# Mutating a nanobody against the BAH domain of rice DNA methyltransferase 1A

The target is the BAH domain of DNA (cytosine-5)-methyltransferase 1A from Oryza sativa subsp. japonica.

Target sequence: LSISVGATVTTEDDSGETIMCFVEYMYEKLDGKNMIHGIILQEGSQTVLGNAANDREVFLTNDCLEFEASDIKELVTVNIQSLPWGHKYRKENSEAKRIEKAKAEERKRKGLPVEYICKSLYWPEKGGFFSLP

Starting nanobody, numbered sequentially rather than by an antibody scheme: ELQLVESGGGLVQAGGSLTVSCAASGRTFSDLIMGWSRQAPGKERELVAGISRTGRTNYADSVKGRFTISRDNAKNTLYLQMNSLKPEDTAMYYCAAIPRRTPLRLDPDYYDYWGQGTQVTVSG

This is the structural model for those sequences.
């Protein structure tokens, strides 16, 4: 399994919960272990959006997880989408959303892996969602 | 400045039981992944039991079924109940902690903080 900075992976935390992480950087410890520093991605259903969230949308958080490369369960496709300014493209975004939704439904029907979308940061201590840098 | 202080070690006859304890201070105990390690003279440190922040446990094959790790978050205390003790269990027993979210593993190199140890000697 080949992993690079900017990939998204899953791993288990100490409680056995599956955690999705964006690989921010990697390093080798002096003892030879290949370590990953990951930024936790949070699904929209686990935010204040709850059931209104798109089930394919994930959010970068300010939380992190350190783990060995050998702890990776799978690679996950996350499409980073930098929106130029939030709402002025809503009509064009609606058309693109319909097309993207149709592609996602086709993948689901074919049994293919989910492809996620990340558009925002989620920082609950600061009151919600913020633009990606 | 997380500090770990073990206690409860001693001399016990083979087949007997002993519980060792570890008091933790300086950090929020419930955020710690905890473990027990042991080291006999001339041997490498072996992590014998680990416990997650939520109470999930794992054990080395050498102690599985005989040792039980537990934690009391209200008292900031980690425990190791050792039953059916054997002479080969004789070792210095160390409390260890990881102060971050990470997979639970039986690898002492994963643990950042260590106590000074308590001696367990199994005779007979």

All structures and changes in binding described here are computed, and none has been checked by experiment.

Variant 1. Predicted affinity following N58A turns out essentially unchanged. Neither asparagine nor alanine holds a steady target contact from this CDR2 position, so there is probably little to lose. The starting design remains the reference, the best so far.

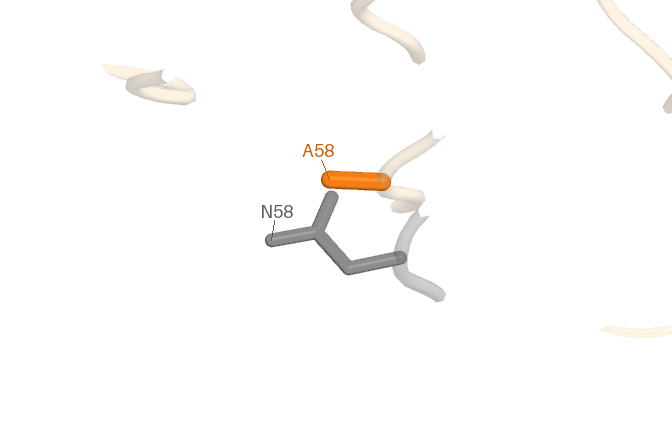
N58A, with the old side chain gray and the new one orange; target residues, blue in close-ups, are too distant to appear here. Throughout, dashed lines are the polar contacts of just the one model drawn; a bond that most other predictions lack is treated as absent in the text.

Variant 2. Applied to the reference, Y110D is predicted to disfavor binding. Y110 in CDR3 lies against target E68, and with aspartate the nanobody cannot be placed reliably. Repulsion between neighboring carboxylates is a plausible cause.

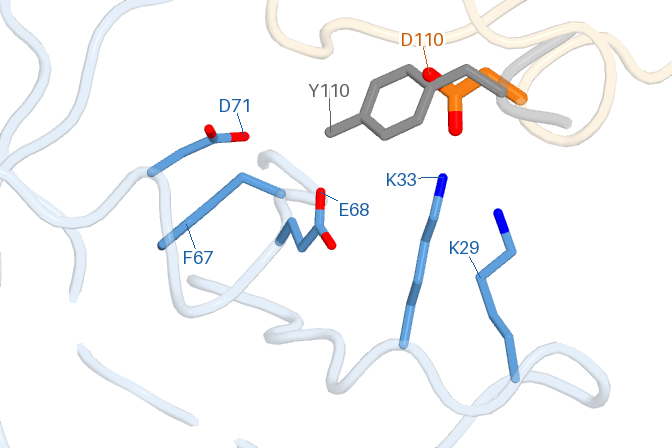
Y110D, with target K29, K33, F67, E68 and D71.

Variant 3. Following P103N, the modelled complex shows impaired binding. The CDR3 proline rests on target F67, while the asparagine variant has no dependable pose. A polar amide is presumably a poor partner for that aromatic ring.

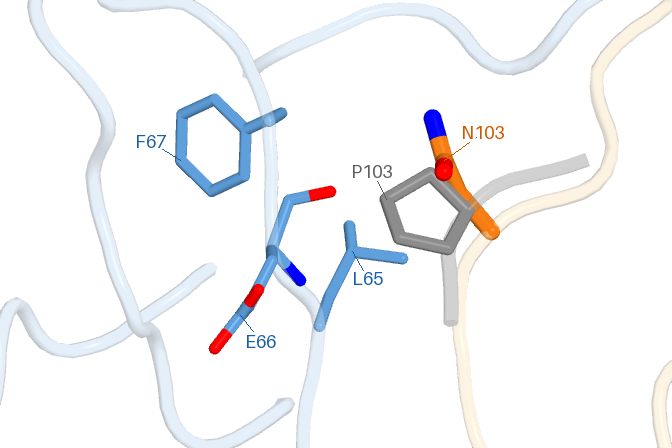
P103N near target L65, E66 and F67, with the old binder laid onto the new pose.

Variant 4. Computed affinity after Y110K comes out about the same. The lysine keeps the packing against target E68, adds a salt bridge to it and hydrogen-bonds to target S70. Positive charge seems to suit this spot better than aspartate does, but binder R101 loses its salt bridge to target D13, which may cancel the gain. The tyrosine stays.

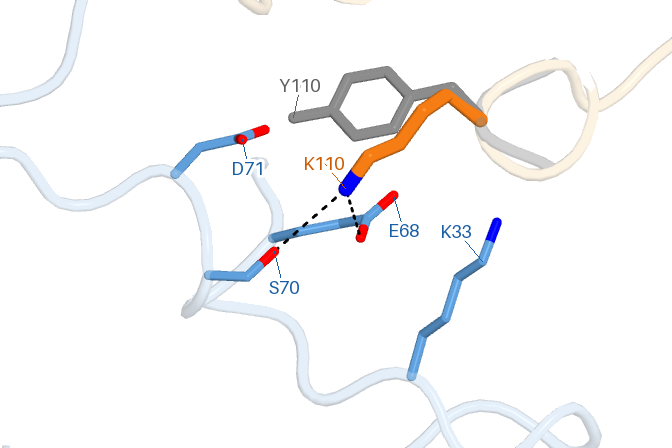
Y110K near target K33, E68, S70 and D71, with the old binder superposed on the new pose.

Variant 5. Introduced into the reference, T54A is expected to weaken binding. T54 in CDR2 sits against target S15 and hydrogen-bonds to it. Losing the hydroxyl is the likely cost, although the alanine model is too uncertain to confirm this.

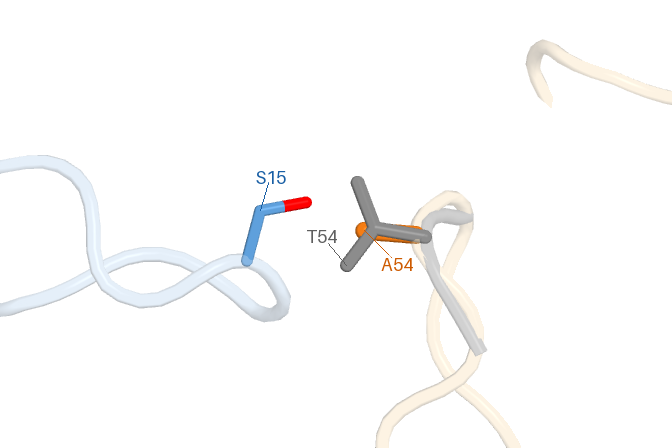
T54A beside target S15, with the old binder overlaid on the new pose.

Variant 6. With P103L, the complex shows improved predicted binding. Where proline meets only target F67, leucine also reaches D13 and D71, suggesting that the longer nonpolar side chain fills the space better. The pose shifts as well: binder I33, S52 and R53 give up contacts with target D14, while binder R53 pairs with target D63 and binder R56 engages target S15 and E17. Some of the gain may come from this rearrangement. The variant becomes the reference.

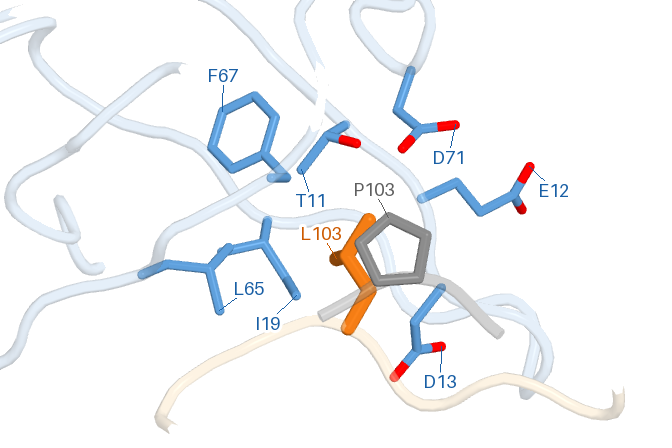
P103L among target D13, I19, L65, F67 and D71.

Variant 7. Affinity following R56G is computed to be about level. The CDR2 arginine hydrogen-bonds to target S15 and forms a salt bridge with target E17, whereas glycine only grazes S15. A new hydrogen bond from binder T54 to target E17 may compensate. The mutation is not kept.

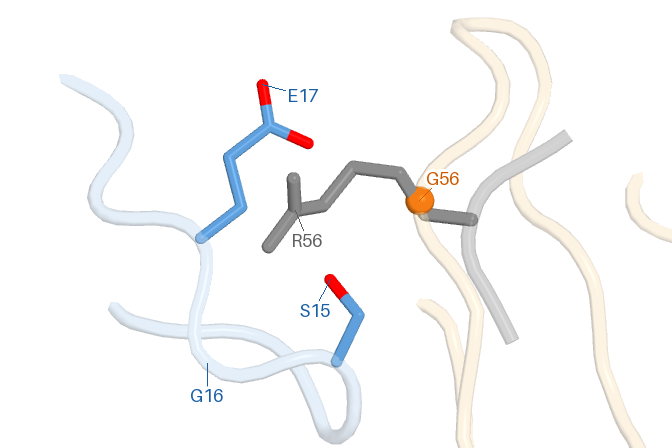
R56G, with target S15, G16 and E17.

Variant 8. Applied to the reference, R56N is binding-neutral in the prediction. Asparagine replaces the salt bridge to target E17 with a hydrogen bond, and binder N58 settles against target S15. As with glycine, the charge appears dispensable in this background, though the reference retains arginine.

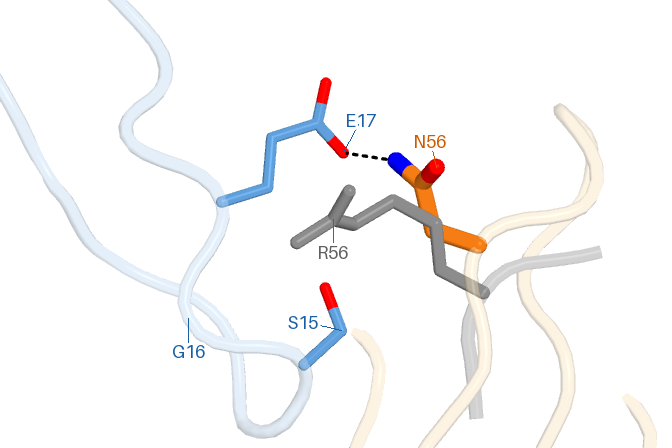
R56N, with target S15, G16 and E17.

Variant 9. Following L104R, modelled binding is severely impaired. L104 in CDR3 lies against target D13 and S15 and makes a main-chain hydrogen bond with target D14. The arginine variant yields no trustworthy pose. Despite the acidic surroundings, a long charged side chain may not fit where the backbones approach so closely.

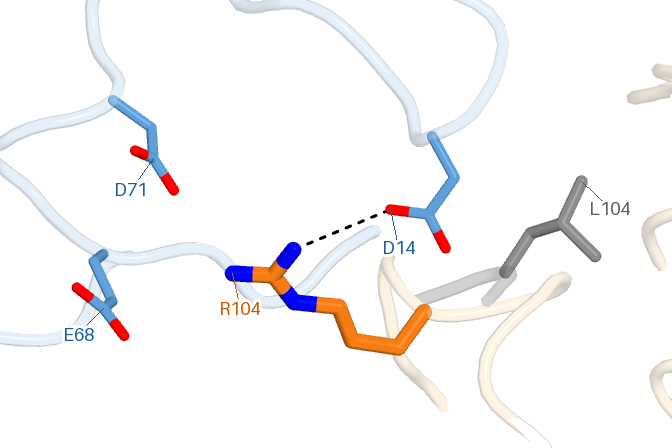
L104R near target D14, E68 and D71, with the old binder laid onto the new pose.

Variant 10. Predicted affinity after R101M turns out far lower. In the reference, this CDR3 arginine forms a salt bridge with target D63, leans on target C64 and pairs its backbone with target E66. Methionine offers length without charge, so the lost ion pair is the natural suspect, but there is no reliable pose to inspect.

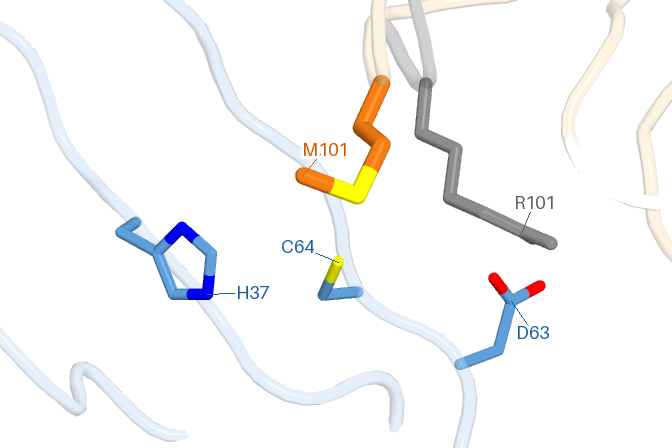
R101M, with target H37, D63 and C64.

Variant 11. Made in the reference, T57H is predicted to favor binding. Threonine and histidine both merely brush target S15 from CDR2, and binder N58 loses its contact with target D14. The contacts do not explain the gain. T57H joins P103L in the reference.

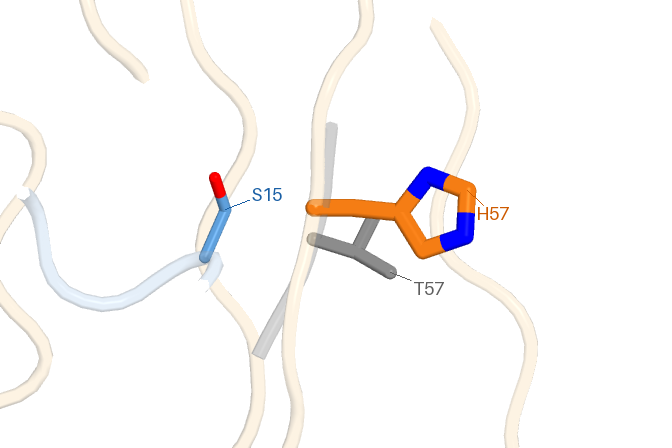
T57H beside target S15.

Variant 12. With R105Y, the complex shows much poorer computed binding. R105 in CDR3 makes a salt bridge with target D71, which a neutral tyrosine cannot reproduce. That loss probably matters, and the variant finds no convincing placement.

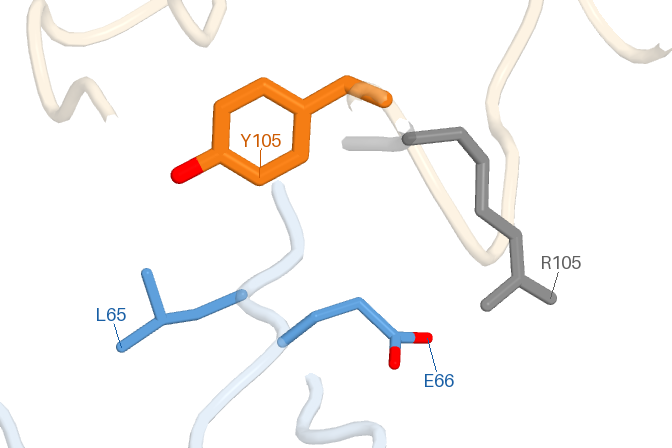
R105Y near target L65 and E66, with the old binder superposed on the new pose.

Variant 13. Expected affinity following T102L falls sharply. The CDR3 threonine hydrogen-bonds to the backbone of target E66, whereas leucine only rests against that residue. Binder R56 and R101 also lose their salt bridges to target E17 and D63, although binder R100 picks up the latter. The small hydroxyl side chain seems to hold the loop in register.

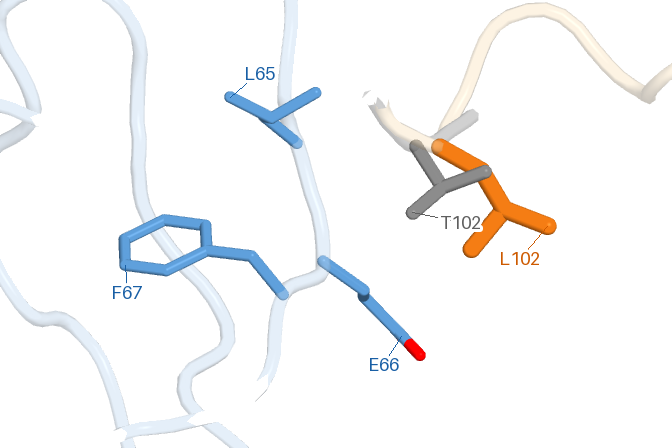
T102L, with target L65, E66 and F67.

Variant 14. Applied to the reference, R53Y favors binding in the model. This CDR2 position trades a salt bridge with target D63 for packing against target I40 and L65 and a hydrogen bond to the backbone of target C64. Tyrosine plausibly suits the spot because its ring covers nonpolar surface while its hydroxyl can bond to the main chain. Binder R56 also rearranges, moving its salt bridge from target E17 to D13 and lying against target D13 and I19. R53Y is carried forward.

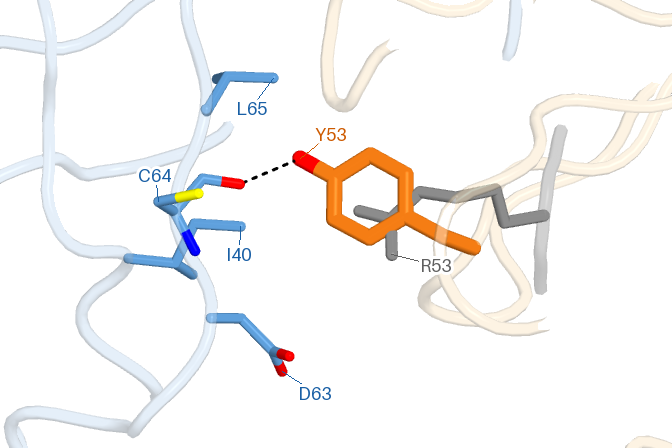
R53Y, with target I40, D63, C64 and L65.

Variant 15. Following the reversion L103P, predicted binding is greatly impaired. Proline still touches target D13, L65 and F67 but falls short of D71, and binder T54, R56 and N58 each lose packing. Despite some new contacts elsewhere, leucine's reach appears important for seating CDR2 as well as CDR3.

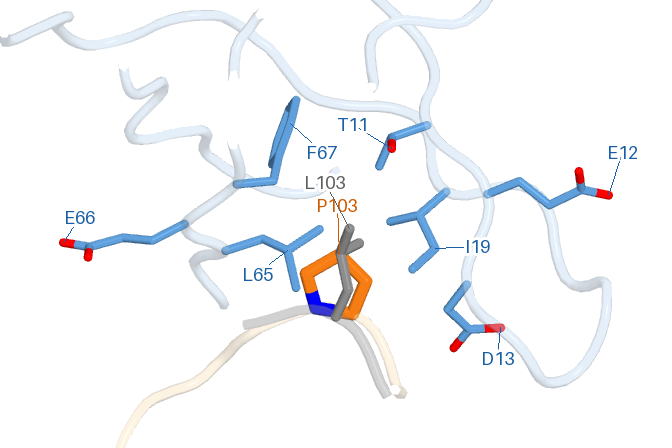
L103P among target D13, I19, L65 and F67.

Variant 16. Computed affinity after R56E turns out far lower. Arginine now lies across target D13, E17 and I19 and pairs with D13. Glutamate retains only target E17, placing like charges together, and binder Y53 loses its hydrogen bond to target C64. Repulsion and lost packing probably both contribute.

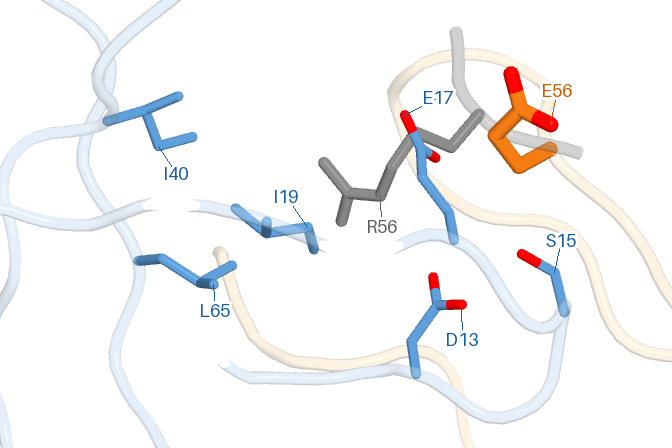
R56E, with target D13, S15, E17 and I19.

Variant 17. Introduced into the reference, R105V is predicted to disfavor binding strongly. Valine cannot form the arginine's salt bridge with target D71, and the pose becomes uncertain. Since a large and a small neutral replacement both fare badly, the charge is probably what counts.

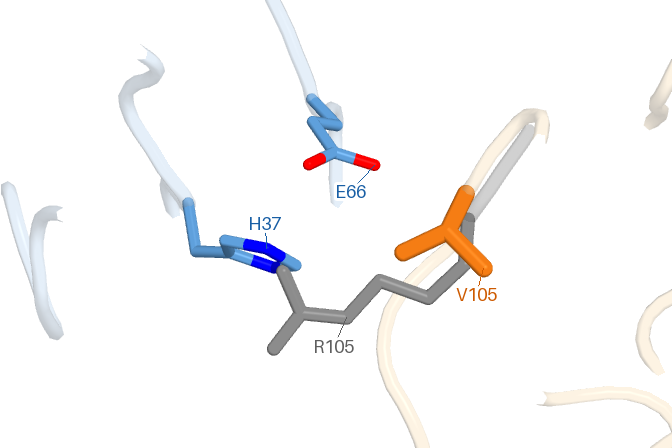
R105V near target H37 and E66, with the old binder overlaid on the new pose.

Variant 18. With L103I, the modelled complex binds far more weakly. Isoleucine touches the same target residues as leucine, D13, L65, F67 and D71, so its own contacts do not explain the drop. Branching nearer the backbone may nudge the interface, as binder Y53 loses its hydrogen bond to target C64 and binder R56 its packing against target D13.

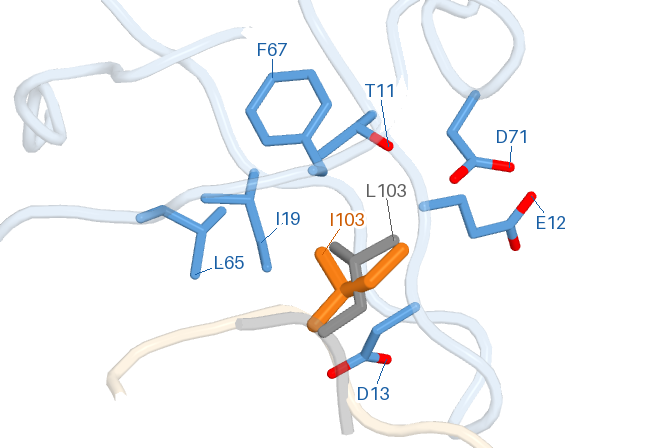
L103I among target D13, L65, F67 and D71.

Variant 19. Predicted affinity following R56Y comes out much lower. Tyrosine keeps contact with target E17 but loses target I19 and the salt bridge to target D13. Glycine and asparagine were tolerated before T57H and R53Y, so the arginine may have become important only on rearranging; alternatively, the ring may simply fit poorly.

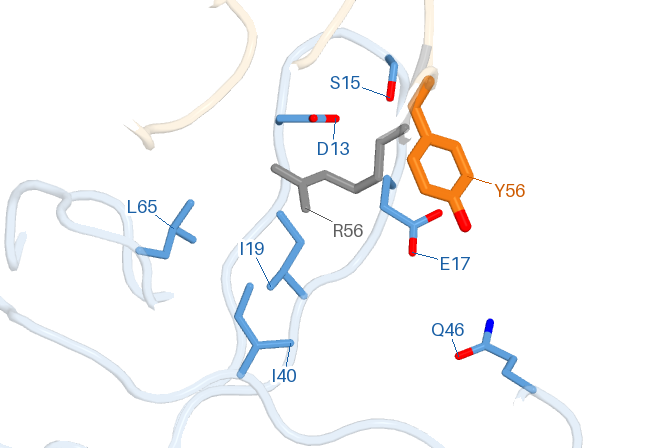
R56Y, with target D13, S15, E17 and I19.

The best design overall is variant 14, carrying R53Y, T57H and P103L. It is predicted to bind far better than the start, with moderate confidence in the modelled interface.

Final sequence: ELQLVESGGGLVQAGGSLTVSCAASGRTFSDLIMGWSRQAPGKERELVAGISYTGRHNYADSVKGRFTISRDNAKNTLYLQMNSLKPEDTAMYYCAAIPRRTLLRLDPDYYDYWGQGTQVTVSG

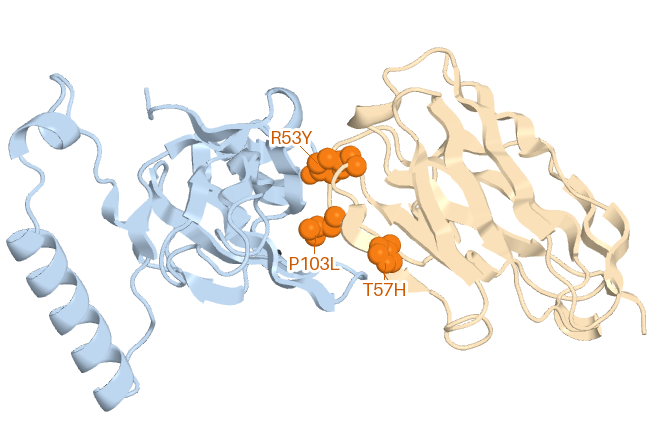
The final complex, with the target pale blue, the binder pale orange and the side chains that differ from the start as orange spheres.

The predictions favor a binder that meets this target's acidic strands with well-placed arginines and covers the nonpolar residues among them. In CDR3, that means R101 for target D63, R105 for target D71 and the T102 hydroxyl for the backbone of target E66. Leucine is preferred at binder position 103, against target L65 and F67, and at 104, alongside target D13 to S15.

In CDR2, the models favor tyrosine at 53 over target I40 and L65, accompanied by arginine at 56 near target D13. Threonine is preferred to alanine at binder position 54, tested only in the starting design, and histidine helps at 57 for no evident reason. Positions 58 and 110 tolerate some change, at least in the starting pose.

The predictions argue against acidic side chains at binder positions 56 and 110, neutral replacements for R101 or R105, leucine at 102, arginine at 104 and tyrosine at 56. At 103, hydrophobicity alone appears insufficient, since both proline and isoleucine fall well short of leucine.